Fitting a minibinder to a winged helix protein

How does a small helical protein hold on to a surface where greasy side chains lie among charged groups and exposed backbone? Covering hydrocarbon is generally favorable, but every polar group taken out of water needs a new partner. That is the problem posed by this site on a winged helix DNA-binding domain-containing protein from Actinomycetes. All structures and outcomes here are computed predictions, with no measured affinities behind them.

The target sequence is: MPVGPDDTGGLDPVVHPIARLSICALLASGAEWLDFAAVRDSTGLSDSALSKHARTLEDAGYLEVRKGAVGRRPRTWFRLTPTGLRRYTAHVAALRALTT

The starting binder, 88 residues long, is: MSLKEILKEVMGDFIEEADKQNKKDPEGVKKVIEAIKKGWEKVKKTGSEDLQQIFLGLAYLFLLEFKKNGVDTSEFFGEIQKKIEDLQ

Predicted complex (target, then binder):
């Protein structure tokens, strides 16, 4: 059962689900653009889960999606937007603040 | 009791133990993993999905700090990620 205390402020509901937190954390870690396979393999998400969560992040304005090809193979790349990086960073700080 | 007070009681020992570890030290990651295992059992007993999400988020971030410093976390990170997928 969820614990629903009044003092949950600062947590971003777009980033709070652990699957989306892990995508944001990976993309914030240094590499600017990562392709679909790299994000999938590093996060452990299925193809469908990654697609769904990436769409939610993109719709919220946190994620940029770039489409292209390498040879004849279609490729998808992800990067956090400046807004996404700021919201992820604030969410991590809010998580840490809840523990002090 | 506020969420902050609940978190301190439920996972304060885990956070303190994880925070004090040198993130460049392979022995540190072993101690963090032990703390994660102990803390997860306490968090599961609460029955709270919100507390479970918060705990796993913090655990993930601590392990990511080791990974960024070149410490091998692949064995332990994968175990955490499987729990993350099963929960969500």
């Amino acid at each position: 059962m969820p614990v629903g205390p009044d003092d949950t402020g600062g947590l971003d509901p777009v980033v709070h689900p652990i699957a989306r937190l892990s995508i944001c954390a990976l993309l914030a870690s240094g590499a600017e653009w990562l392709d679909f396979a790299a994000v999938r393999d590093s996060t452990g998400l299925s193809d469908s889960a990654l697609s769904k969560h990436a769409r939610t992040l993109e719709d919220a304005g946190y994620l940029e999606v770039r489409k292209g090809a390498v040879g004849r193979r279609p490729r998808t790349w992800f990067r956090l937007t400046p807004t996404g990086l700021r919201r992820y960073t604030a969410h991590v700080a809010a998580l840490r603040a809840l523990t002090t | 009791m506020s969420l902050k007070e609940i978190l301190k009681e439920v996972m304060g020992d885990f956070i303190e133990e994880a925070d004090k570890q040198n993130k460049k030290d392979p022995e540190g990651v072993k101690k963090v993993i032990e703390a994660i295992k102990k803390g997860w059992e306490k968090v599961k007993k609460t029955g709270s999905e919100d507390l479970q999400q918060i705990f796993l988020g913090l655990a993930y971030l601590f392990l990511l700090e080791f990974k960024k410093n070149g410490v091998d976390t692949s064995e332990f990170f994968g175990e955490i990620q499987k729990k993350i997928e099963d929960l969500q």

The binder's first helix lies against target Leu98 and Thr99. Its third helix spans the site, from target His16 and Ile18 to Val92 and Leu95, and its fourth also reaches Ile18. Each variant is made from the best design so far and compared with it.

The first variant combines Y60K and Q81L, and it ranks far worse than the start. Binder Tyr60, in the third helix, originally rests on target Ser22, while Gln81, in the fourth, grazes target Thr43 and Gly44. The edited binder has no reliably predicted placement. A charge at position 60 may be costly to bury, but the two edits cannot be separated.

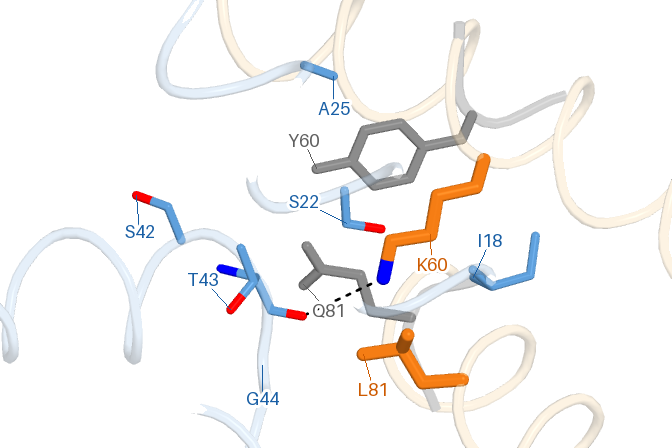
Y60K and Q81L near target Ile18, Ser22, Thr43 and Gly44, with old side chains gray, new ones orange and target residues blue. These views use one predicted model apiece and draw its polar contacts as dashes; the text counts only contacts that most of the models share.

Next is I84M, in the fourth helix, which ranks better. Isoleucine here meets only target Ile18, whereas methionine also reaches Ala19 and Leu45. Its longer, unbranched chain probably bends into a nonpolar patch that isoleucine cannot span. Met84 is carried forward.

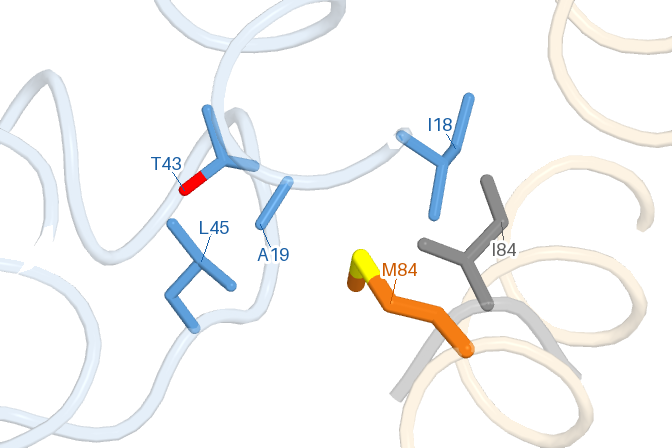
I84M beside target Ile18, Ala19 and Leu45.

With Q53F, the design ranks far worse. Binder Gln53, in the third helix, sits against target His16 and Pro17 and hydrogen bonds to the backbone of Ile18. With phenylalanine, no dependable complex emerges. The bulky ring cannot make that bond, and may leave a backbone group covered but unpartnered.

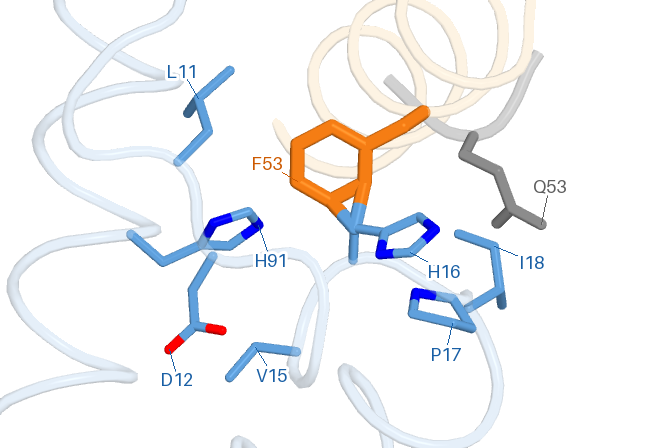
Q53F among target residues including His16, Pro17 and Ile18.

The pair Y60L and E85K ranks far better. Binder Tyr60 lies across target Ile18, Ser22 and Ala25, while leucine settles against Ile18 and Leu21. Elsewhere, binder Ile54 gains contact with target Leu98, and binder Phe77 with target Thr43. Position 85 has no lasting contact as either residue, so a snug aliphatic fit at 60 is the likelier explanation, although the charge reversal may contribute. Both edits enter the best design so far.

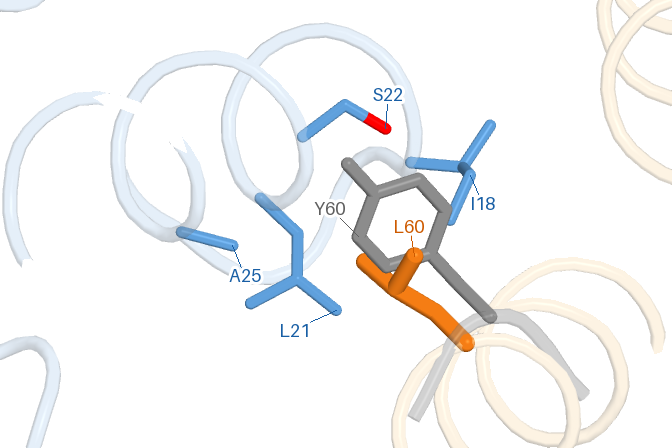
Y60L with target Ile18, Leu21, Ser22 and Ala25.

L61M together with Q81M ranks far worse. Binder Leu61 bridges target Val92 and Leu95, but methionine keeps only Val92. At binder position 81, a hydrogen bond to the backbone of target Thr43 gives way to simple packing. Either loss could matter, and a new contact between binder Leu60 and target Ser22 does not make up the difference.

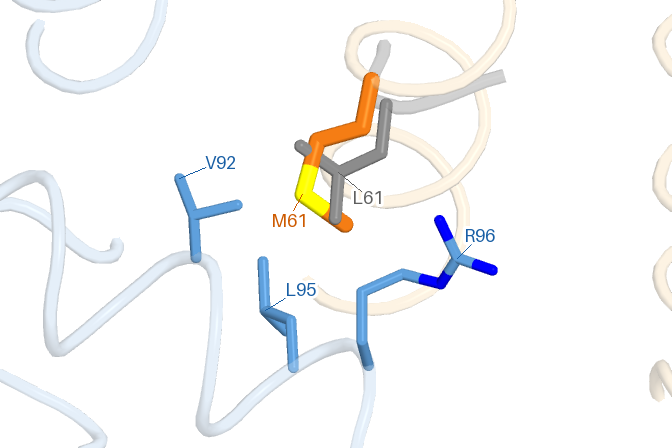
L61M beside target Val92, Leu95 and Arg96.

The variant carrying K4Y and L61V also ranks far worse. Beforehand, binder Lys4, in the first helix, hydrogen bonds to the backbone of target Ala97, and binder Leu61 covers target Val92 and Leu95. Afterward, the binder's position is uncertain. Valine may be too short for that patch, though the tyrosine could equally be responsible.

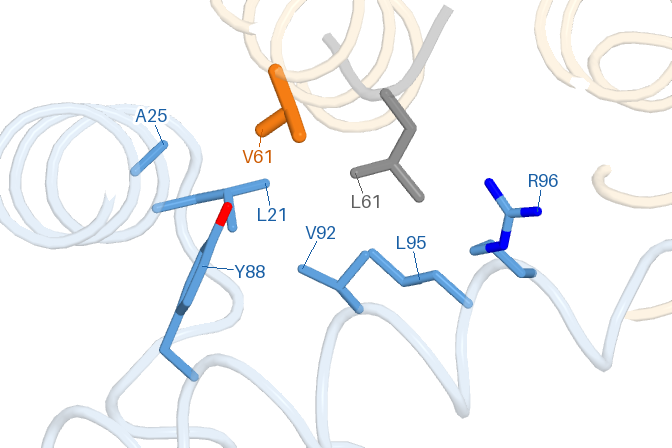
L61V amid target Leu21, Tyr88, Val92 and Leu95.

K4M, made alone, ranks far worse. The bond to target Ala97 disappears, and methionine only brushes Leu98. Losing a polar link near the end of a target helix is a plausible cost. Yet binder Ile54, Leu60 and Gln81 pick up target Leu95, Ser22 and Gly44, respectively, so the contacts do not fully explain so large a drop.

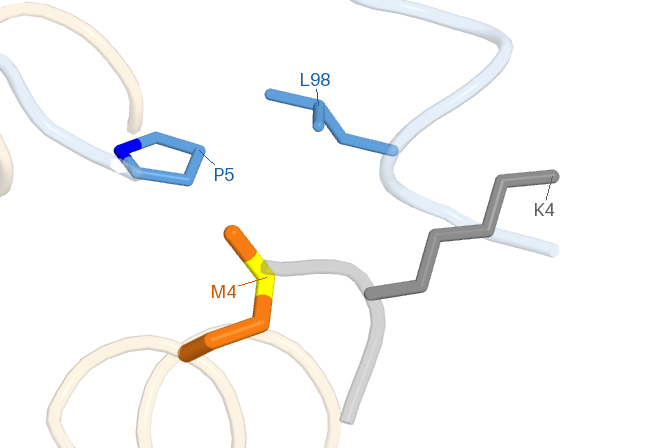
K4M near target Pro5 and Leu98, with the old binder laid onto the new pose.

Combining D50E with L60F gives a design that ranks far worse. Either acid at binder position 50 merely skims target His16. Phenylalanine at 60 keeps target Ile18 but trades Leu21 for Ser22 and Ala25, much like the earlier tyrosine. Binder Ile54 loses target Leu98 and binder Phe77 loses Thr43, while contacts form with target Arg96 and Ser42. The ring may be shifting how the whole binder sits.

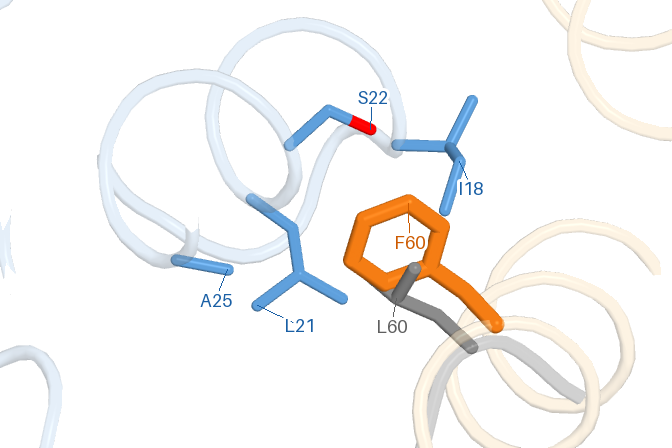
L60F with target Ile18, Leu21, Ser22 and Ala25.

When D50E comes with L3I, the ranking is about the same. Binder Glu50 now hydrogen bonds to target His16, while position 3 gives up its faint touch on target Leu98. The effects may be small or may cancel, and neither edit is kept. Tolerance of Glu50 here points to phenylalanine as the trouble in the preceding variant.

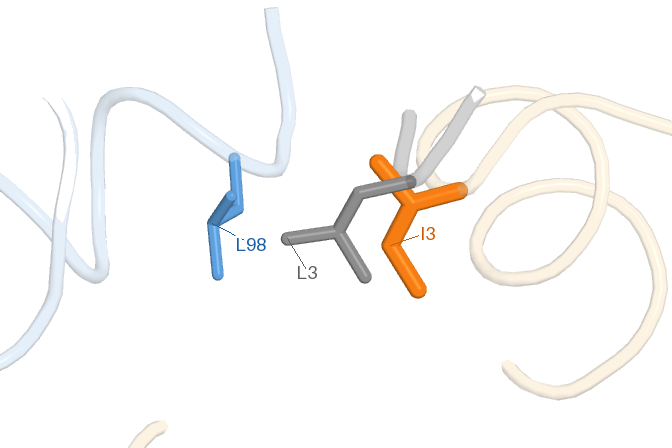
L3I near target Leu98.

Q53I ranks far worse. Where binder Gln53 fits against target His16 and Pro17 and bonds to the Ile18 backbone, isoleucine yields no trustworthy arrangement. Two differently shaped nonpolar residues have now fared alike, which suggests that the missing hydrogen bond matters more than size.

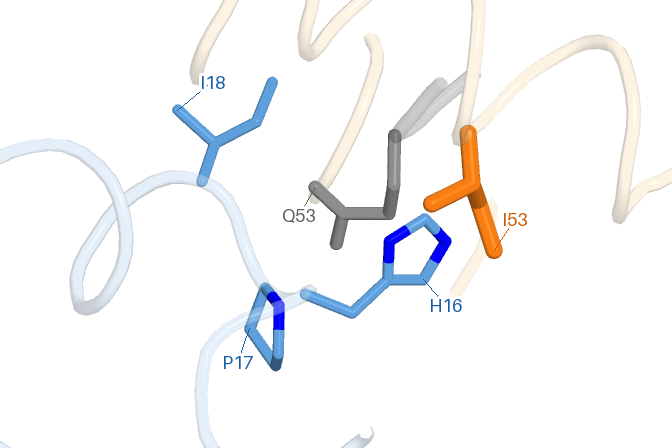
Q53I beside target His16, Pro17 and Ile18.

L60Y and M84I restore two starting residues, and the result ranks far worse. Tyrosine meets target Ser22 and Ala25 in place of Ile18 and Leu21, and isoleucine lets go of Ala19 and Leu45. Binder Phe77 also leaves target Thr43. New contacts, including a salt bridge from binder Asp19 to target Arg96, do not compensate. Binder Lys85 is still present, so it cannot sustain the earlier gains by itself.

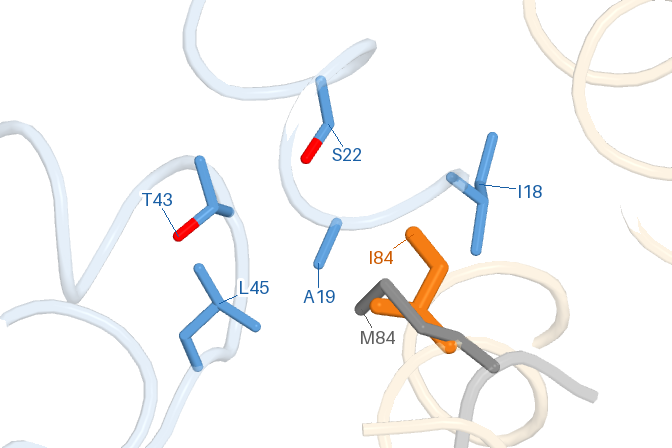
M84I with target Ile18, Ala19 and Leu45.

With L7K and I80T, the design ranks far worse. Binder Lys7 retains the leucine's contact with target Leu98 and adds a hydrogen bond to its backbone, while binder Thr80 loses a glancing contact with target Ile18. Farther off, binder Leu58 parts from target Thr99, and binder Phe77 from Thr43. Both edits replace hydrocarbon with polar groups, and the added bond apparently does not repay the lost packing.

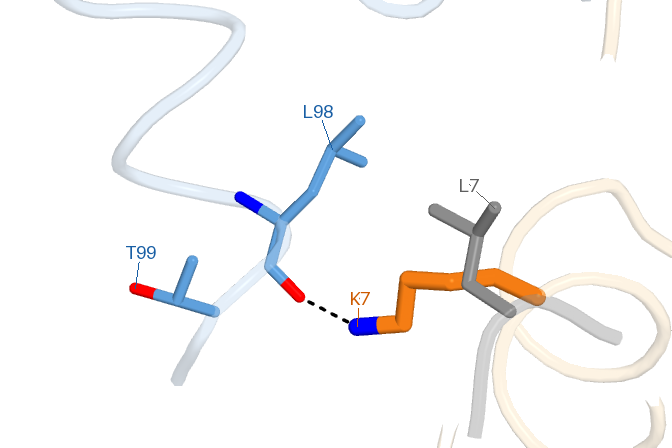
L7K beside target Leu98 and Thr99.

K4L paired with L61M ranks worse. Binder Leu4 cannot bond to the backbone of target Ala97 and only grazes Leu98. Binder Met61 keeps target Val92 and reaches Leu21, but again abandons Leu95. That recurring loss suggests leucine has the more suitable shape at 61, though its effect is not isolated.

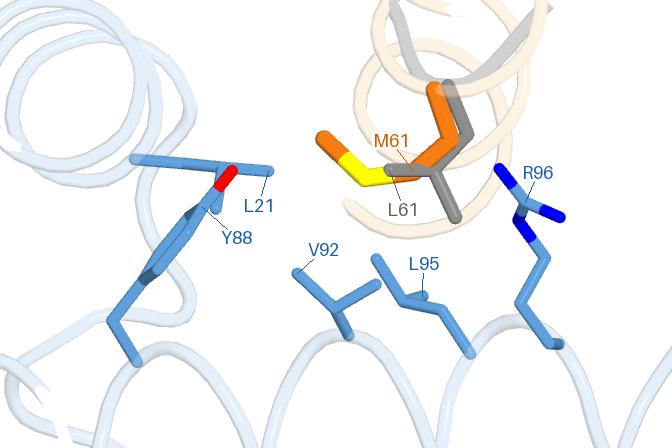
L61M among target Leu21, Val92 and Leu95.

The variant with Q53H and L63A ranks better. Histidine preserves the glutamine's contacts with target His16 and Pro17 and its bond to the Ile18 backbone, plausibly because the ring offers both a flat face and polar nitrogens. Binder position 63 has no persistent contact before or after. Binder Asp50 now bonds to target His16, and binder Gln81 bonds to the backbone of target Ser42 and meets Gly44. Meanwhile, binder Ile54, Leu60 and Phe77 release target Leu98, Ile18 and Thr43, respectively. Neither edit can take sole credit, and both join the best design so far.

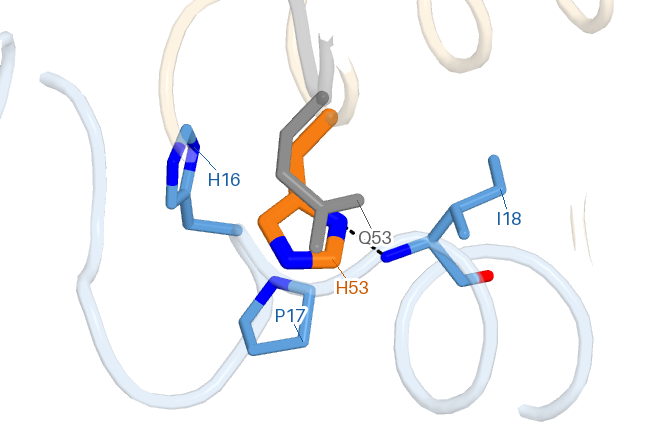
Q53H beside target His16, Pro17 and Ile18.

K4A with L51S ranks far worse. By now binder Lys4 only brushes target Leu98 and Thr100, and alanine holds neither. Binder position 51 has no stable contact in either form, though binder Leu3 slips off target Leu98. These modest changes leave the size of the drop unexplained.

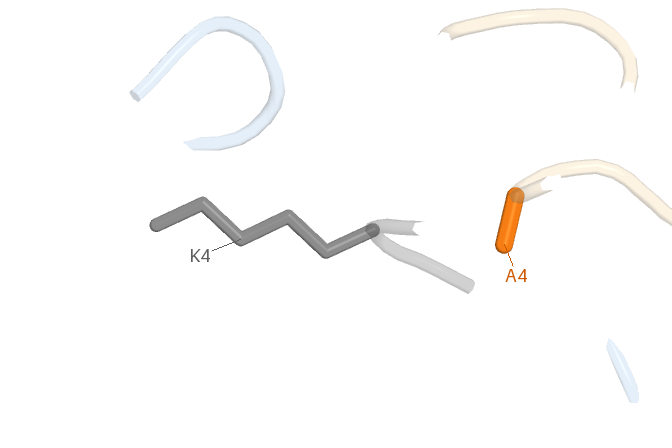
K4A, with the old binder laid onto the new pose and no target residue close enough to draw.

K4S and Q81R leave the ranking essentially unchanged. Binder Arg81 keeps the glutamine's bond to the backbone of target Ser42 and its contact with Thr43, though not Gly44. Binder Ser4 makes no lasting contact, binder Leu3 loses target Leu98, and binder Met84 loses target Leu45. Lysine at 4 thus seems dispensable in this setting, unless arginine offsets its loss. Neither edit is retained.

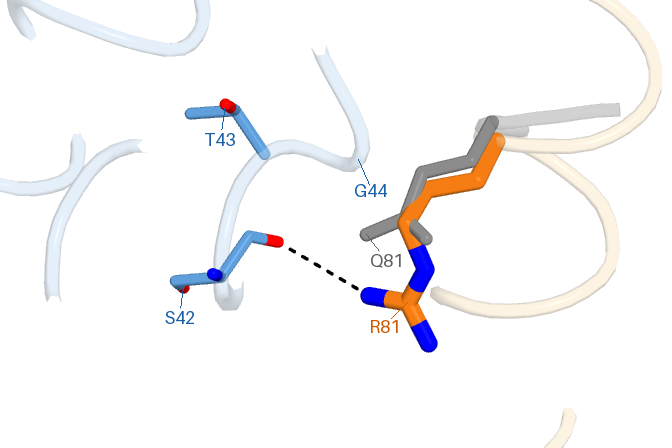
Q81R next to target Ser42, Thr43 and Gly44.

The single edit L60A ranks far worse. Binder Leu60 leans on target Leu21, and with alanine no convincing bound arrangement is predicted. A lone methyl group is probably too short to reach that surface, leaving a gap in the middle of the interface.

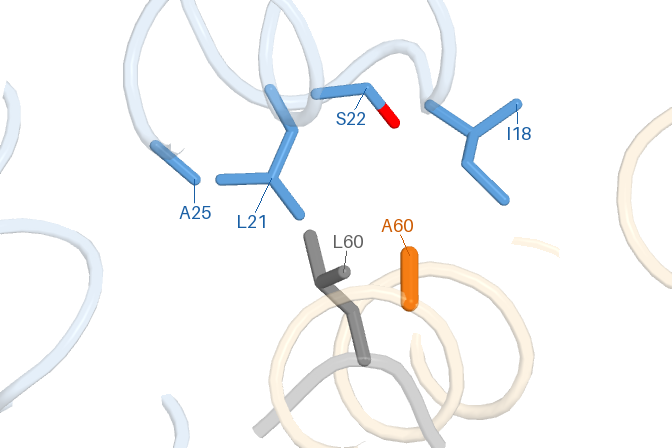
L60A with target Ile18, Leu21, Ser22 and Ala25.

The best design overall is the variant that adds Q53H and L63A to I84M, Y60L and E85K. It ranks far better than the start, and its interface is predicted with confidence.

Its sequence is: MSLKEILKEVMGDFIEEADKQNKKDPEGVKKVIEAIKKGWEKVKKTGSEDLQHIFLGLALLFALEFKKNGVDTSEFFGEIQKKMKDLQ

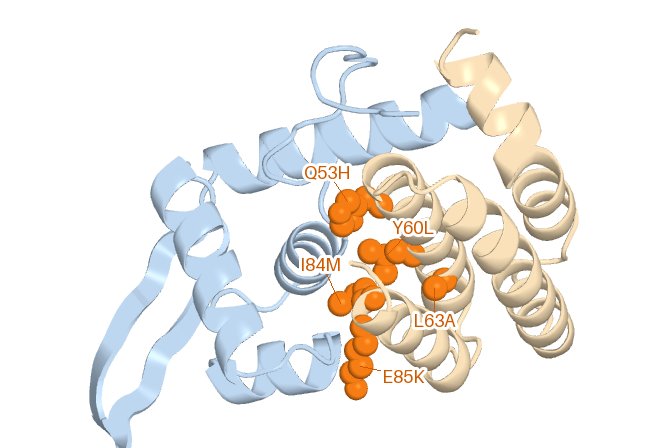
The whole final complex, with the target pale blue, the binder pale orange and side chains that differ from the start as orange spheres.

What, then, does this target want? The predictions favor aliphatic side chains of the appropriate reach: methionine at binder position 84 to span target Ile18, Ala19 and Leu45, and leucine at 60 to meet target Leu21. Leucine at 61 appears to suit target Val92 and Leu95, although that evidence comes from paired edits. Binder Leu3, Leu7, Ile15 and Leu58 extend the nonpolar cover over target Leu98 and Thr99.

Beside that surface, the predictions favor polar partners for the target's backbone. Binder position 53 calls for a residue such as histidine or glutamine that can bond to target Ile18, and position 81 accepts glutamine or arginine at target Ser42. Lysine is the safest choice at binder position 4, for reasons the contacts only partly reveal. The choices to avoid are nonpolar residues at 53, aromatic or very small ones at 60, and, more tentatively, a charge at 7 or 60, where the target offers mostly hydrocarbon.